Interviewer: The target is a type II toxin-antitoxin system HicB family antitoxin from Gammaproteobacteria, possibly a single domain of it: MFDPTEYNITIRKVIIDGESVFEATIKELPDVAEYADSYSEAYELAIDTIETAAAMFAQAGKPFPSPYKQEQDYCATPILGYT

The starting nanobody, numbered sequentially along its chain, is: QVQLQESGGGLVQAGGSLRLSCAGSGRYFRPLFMAWFRQAPGKEREFVSSISSILGSTVYRDSVKGRFTIARDNAANAVYLQMNSLKPEDTAVYYCAAGRREDYYDYWGQGTQVTVSS

Designer: All structures and outcomes here are computed predictions, not experimental measurements.

Interviewer: The first trial is R to L at position 101, in CDR3. Is this variant predicted to bind more tightly than the starting design, our parent?

Designer: No, predicted binding is weaker, so the parent stays. Binder R101 makes a salt bridge with target D48 and a hydrogen bond to T52, both on a helix. Leucine can make neither, and the variant cannot be placed reliably.

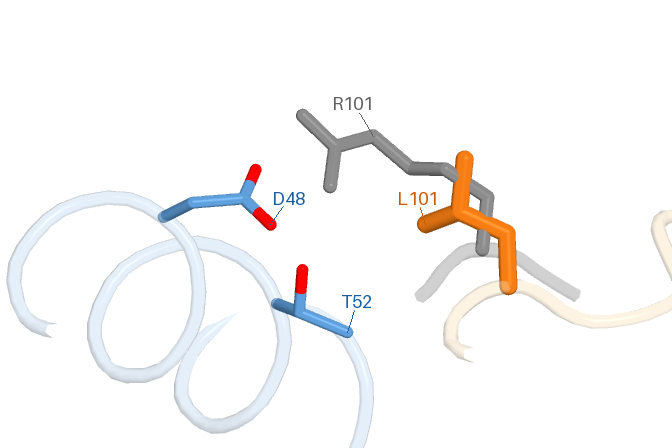
R to L at position 101 is shown near target D48 and T52, with the old side chain gray, the new one orange and target residues blue. In every panel, a dashed line is a polar contact in that particular model; the discussion ignores those that don't recur across predictions.

Interviewer: Does R to Q at position 100, also in CDR3, tighten the modelled binding?

Designer: No, it loosens it. Binder R100 forms salt bridges with target E34 and D48, hydrogen-bonds to T49 and the L45 backbone, and rests against L45. The variant's position is uncertain, but shorter, neutral glutamine probably cannot sustain that network.

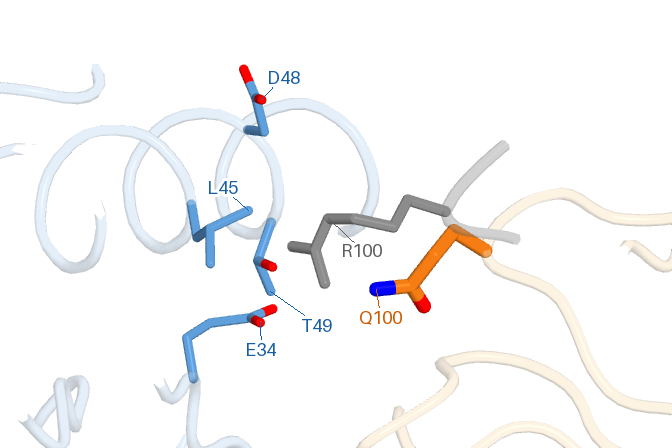
R to Q at position 100 is shown with target E34, L45, D48 and T49.

Interviewer: I'm curious whether R to H at position 101 leaves the target more firmly held.

Designer: No, about as firmly in the prediction, and the parent stays. Histidine only grazes target D48 and T52, so arginine's bonds seem dispensable. Given the leucine result, polarity may be what matters here.

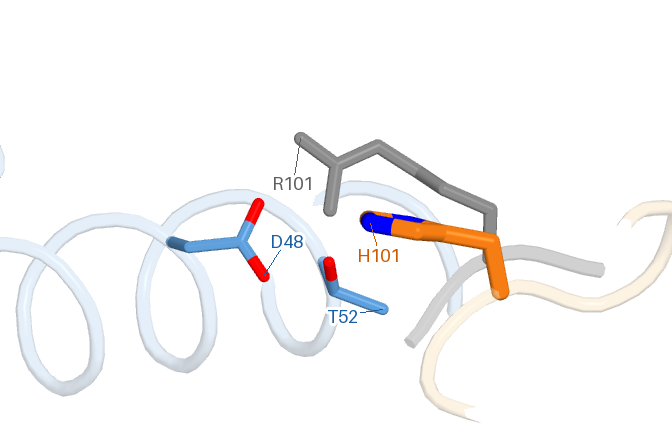
R to H at position 101 is shown with target D48 and T52.

Interviewer: Is binding lost with L to F at position 32, in CDR1, plus I to V at position 54, in CDR2?

Designer: Yes, predicted binding declines. Binder L32 lies against target T49 and T52, and I54 against A53 and M56. Phenylalanine might crowd that helix or valine leave a gap, but no dependable model emerges, and neither replacement can be singled out.

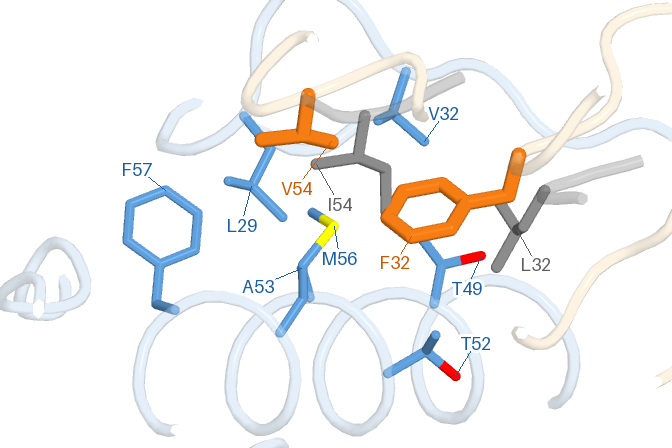
L to F at position 32 and I to V at position 54 are shown with target T49, T52, A53 and M56.

Interviewer: Tell me if Y to W at position 28 with L to G at position 32, both in CDR1, compromises binding.

Designer: Yes, it is expected to, and the pair is dropped. Binder Y28 covers I16, V21 and Y35 on the target's strands. Tryptophan needs more room there, while glycine removes the side chain touching target T49 and T52. Either could explain why the variant finds no clear placement.

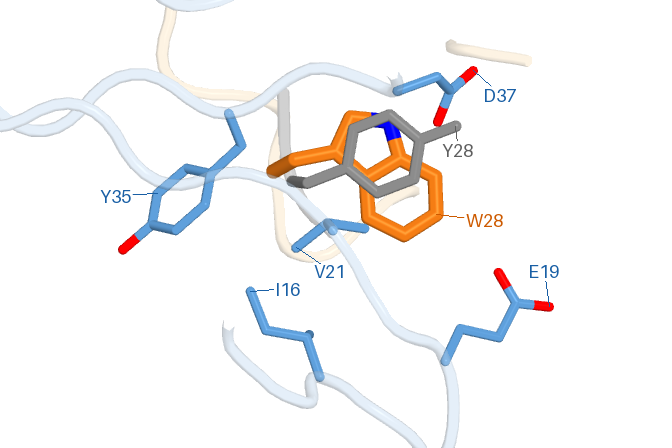
Y to W at position 28, overlaid on the parent's pose, is shown with target I16, V21 and Y35.

Interviewer: What do you expect from R to L at position 30, in CDR1, with I to P at position 54?

Designer: Binding is likely improved, and this becomes the parent. Binder position 30 trades contact with target Y35 for A33. P54 keeps isoleucine's contacts with target A53 and M56 and adds V32. Its compact ring may suit this nonpolar patch and stiffen CDR2, though the two replacements share the result.

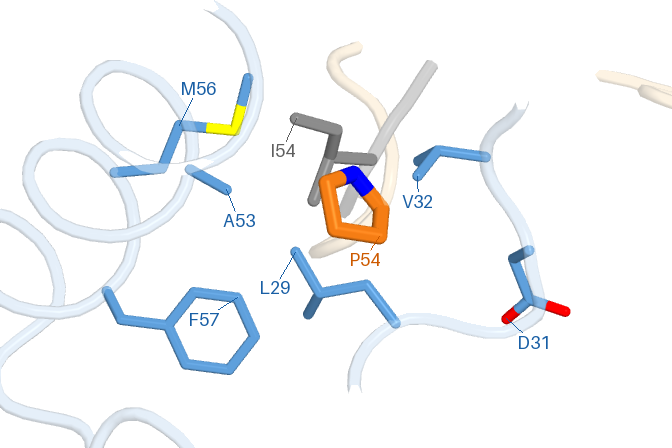
I to P at position 54 is shown with target V32, A53 and M56.

Interviewer: With P to R at position 54, is the variant predicted to bind more tightly than this parent?

Designer: No, predicted binding is far weaker, with no trustworthy arrangement of the complex. Proline nestles among target V32, A53 and M56, where a long, charged side chain probably finds neither room nor a partner.

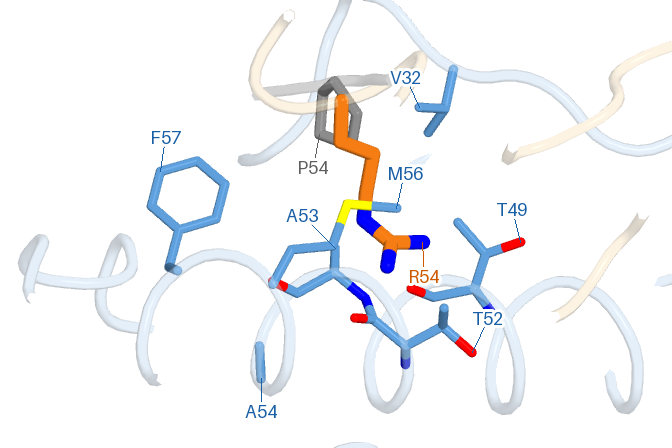
P to R at position 54, overlaid on the parent's pose, is shown with target V32, A53 and M56.

Interviewer: Does Y to E at position 28 with S to P at position 52, in CDR2, give a tighter complex?

Designer: No, a much looser one is predicted, and its geometry is unresolved. In this parent, binder Y28 touches target I16, V21 and Y35 and hydrogen-bonds to E19, while binder S52 touches target M56. Glutamate could repel E19, or proline could distort CDR2.

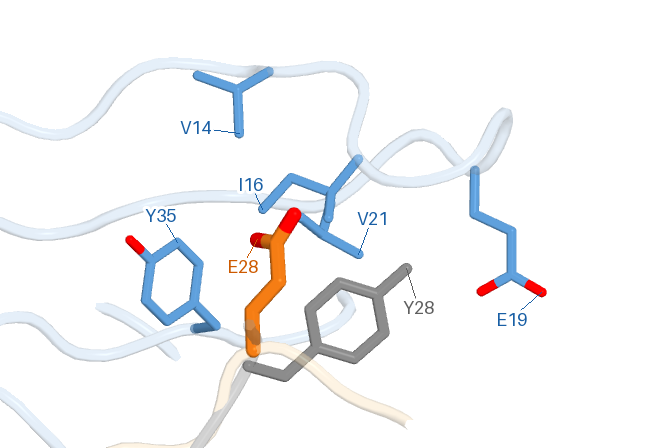
Y to E at position 28, overlaid on the parent's pose, is shown with target I16, E19, V21 and Y35.

Interviewer: I wonder whether S to H at position 53, in CDR2, holds the target more firmly.

Designer: Yes, more firmly in the model, and it is carried forward. Serine only brushes target D31, V32 and M56. Histidine leans on the loop residue D31 and hydrogen-bonds to its backbone. That plausibly outweighs two lost contacts, binder R27 with target I16 and binder P54 with target A53.

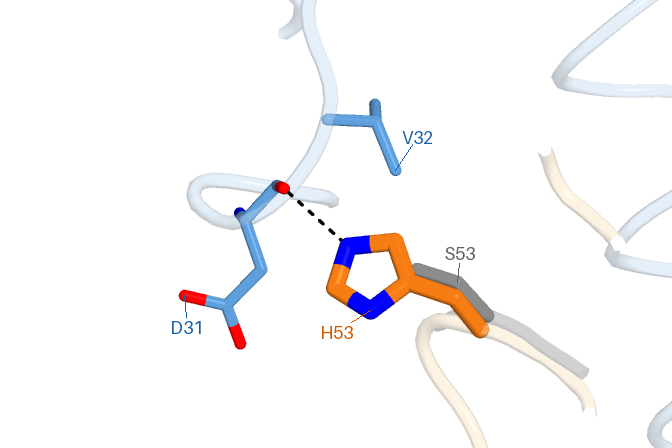
S to H at position 53 is shown with target D31 and V32.

Interviewer: Is binding lost with L to Y at position 55, in CDR2?

Designer: Yes, predicted binding falls steeply. Binder L55 sits against target M56 and F57, a hydrophobic surface well matched to leucine. The variant has no settled placement, so a poor fit for the larger ring is only an inference.

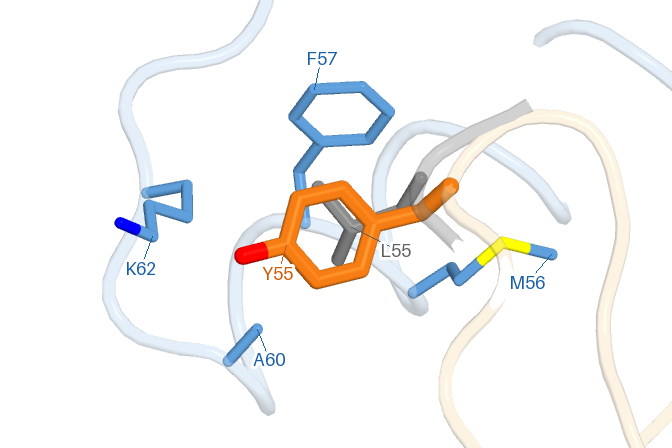
L to Y at position 55 is shown with target M56, F57, A60 and K62.

Interviewer: Tell me if L to R at position 30 compromises binding.

Designer: No, predicted binding is intact but no better, so leucine stays. The side chain switches from target A33 back to Y35, and binder P54 gains contact with target M56. This suggests proline supplied the earlier joint improvement, although the parent has changed since.

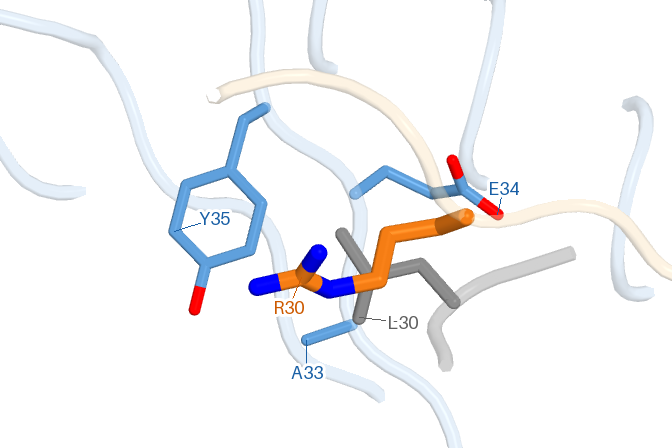
L to R at position 30 is shown with target A33 and Y35.

Interviewer: What is the expected outcome of combining L to R at position 30 with L to Y at position 55?

Designer: Binding is likely impaired. Binder R30 again meets target Y35, and P54 regains target A53. Binder Y55 keeps target M56 and F57 and reaches A60 and K62, so the contacts don't explain the decline. Since arginine alone is neutral and tyrosine alone harmful, tyrosine is the probable cause.

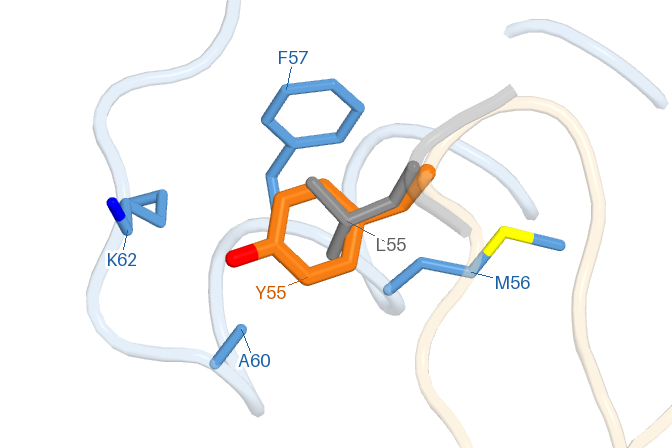
L to Y at position 55 is shown with target M56, F57, A60 and K62.

Interviewer: Is a variant with Y to M at position 28 and H to N at position 53 predicted to bind more tightly?

Designer: Yes, and it becomes the parent. Binder Y28 has no consistent target contact by now, and neither does methionine. Asparagine keeps the hydrogen bond to the target D31 backbone without histidine's packing. Binder F29 gains target A33 and Y35, and binder L30 gains target D31. CDR1 may be settling better, but neither replacement can take the credit alone.

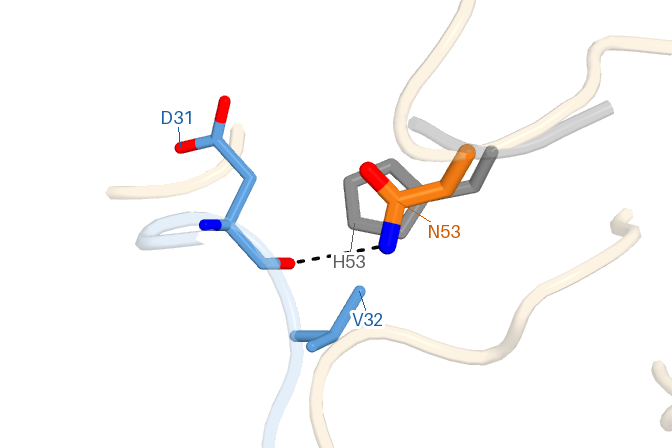
H to N at position 53 is shown with target D31 and V32.

Interviewer: On this parent, does L to R at position 30 tighten binding?

Designer: Yes, the modelled binding is tighter, and arginine is kept. Leucine here touches target D31 and V32, whereas arginine hydrogen-bonds to the backbone of target P30. The same replacement is neutral on the previous parent, so its value seems to depend on how CDR1 sits.

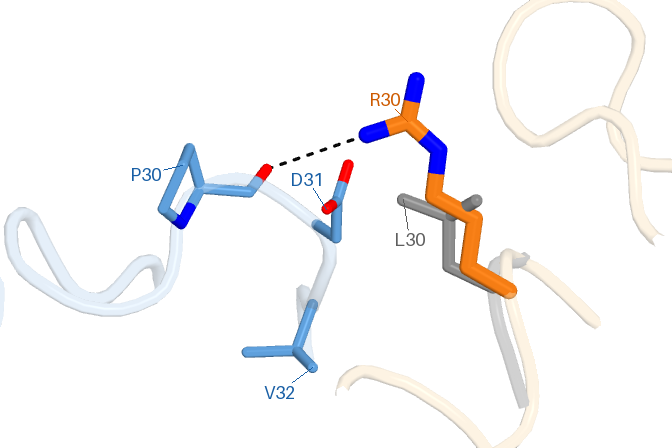
L to R at position 30 is shown with target P30, D31 and V32.

Interviewer: I'm curious whether L to V at position 55 with R to E at position 101 gives a firmer hold.

Designer: No, the predicted hold is less firm. Valine still touches target M56 and F57, but binder P54 loses target V32. Glutamate gives up arginine's bonds to target D48 and T52 and finds no lasting partner. Repulsion from D48 is plausible, though valine may contribute.

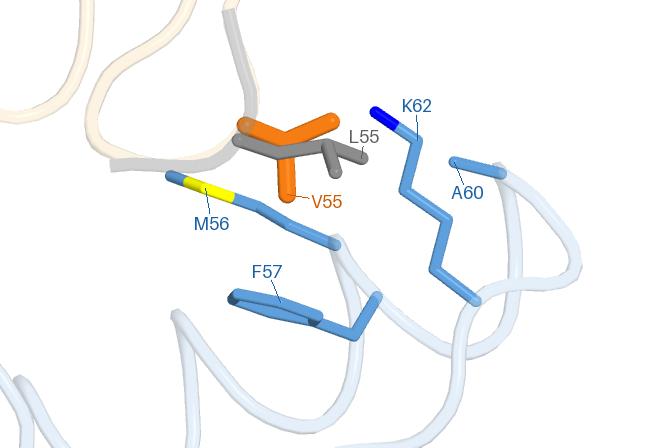
L to V at position 55 is shown with target M56 and F57.

Interviewer: Is binding lost with N to S at position 53?

Designer: Yes, predicted binding drops sharply, so asparagine stays. Serine keeps the hydrogen bond to the target D31 backbone. Binder F29, L32 and P54 lose target A33, M56 and V32, respectively, while binder R30 and L32 gain target V32 and binder R100 packs against target D48. The loops appear to shift, but the contacts don't account for so large a drop.

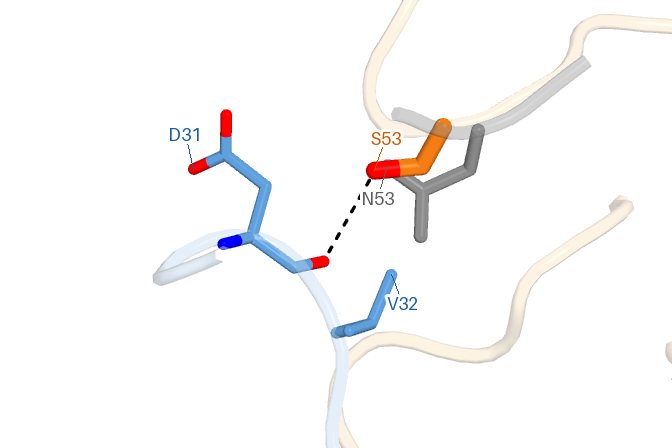
N to S at position 53 is shown with target D31 and V32.

Interviewer: Tell me if L to F at position 32 with P to N at position 54 compromises binding.

Designer: Yes, severely in the prediction, which offers no credible complex. Binder L32 fits against target T49, T52 and M56, and binder P54 against target V32, A53, M56 and F57. Extra bulk at the first site or a polar amide at the second could disrupt that packing.

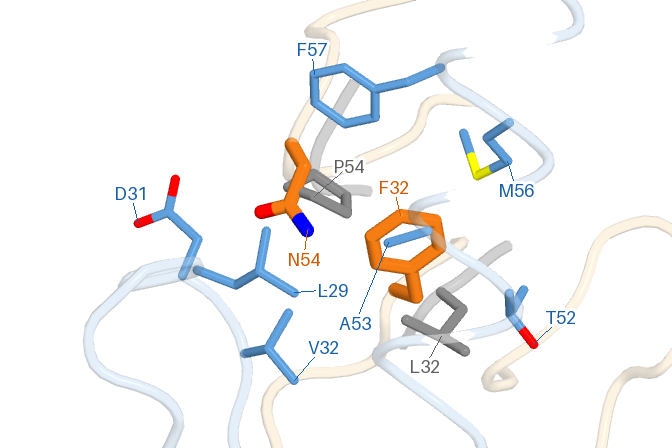
L to F at position 32 and P to N at position 54 are shown with target V32, T52, A53, M56 and F57.

Interviewer: Which design is best overall?

Designer: The parent with R30 restored, whose sequence is: QVQLQESGGGLVQAGGSLRLSCAGSGRMFRPLFMAWFRQAPGKEREFVSSISNPLGSTVYRDSVKGRFTIARDNAANAVYLQMNSLKPEDTAVYYCAAGRREDYYDYWGQGTQVTVSS

It differs from the start by Y to M at position 28, S to N at position 53 and I to P at position 54. It is predicted to bind far better, with a confidently modelled interface.

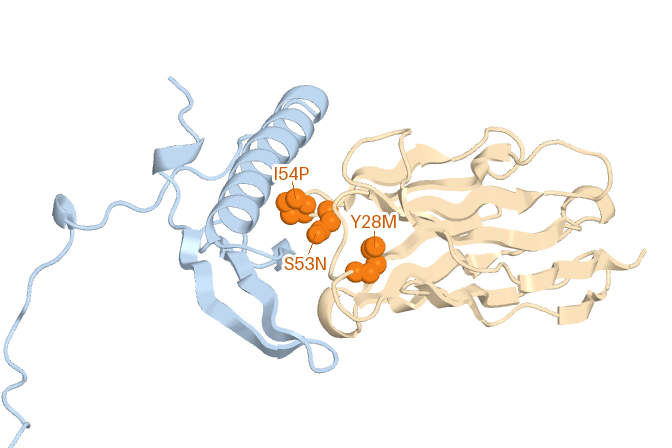
The final complex is shown with the target pale blue, the binder pale orange and side chains that differ from the start as orange spheres.

Interviewer: What does this target want from a binder?

Designer: The predictions favor compact, nonpolar side chains around target M56, supplied by binder L32, P54 and L55, with F33 and S52 alongside. They favor arginine at binder position 100, bridging target E34 and D48, and arginine or histidine at 101.

Along the target loop, they favor binder N53 and R30, which hydrogen-bond to the backbones of target D31 and P30. Binder F29 covers target A33 and Y35, binder R27 pairs with target D37, and the binder's framework N74 bonds to target D31, though none of these three is varied.

They disfavor arginine at binder position 54, tyrosine at 55, glutamine at 100, leucine at 101 and, once the loops have settled, serine at 53. Phenylalanine or glycine at 32, asparagine at 54 and glutamate at 101 also look best avoided, although each appears only alongside another replacement.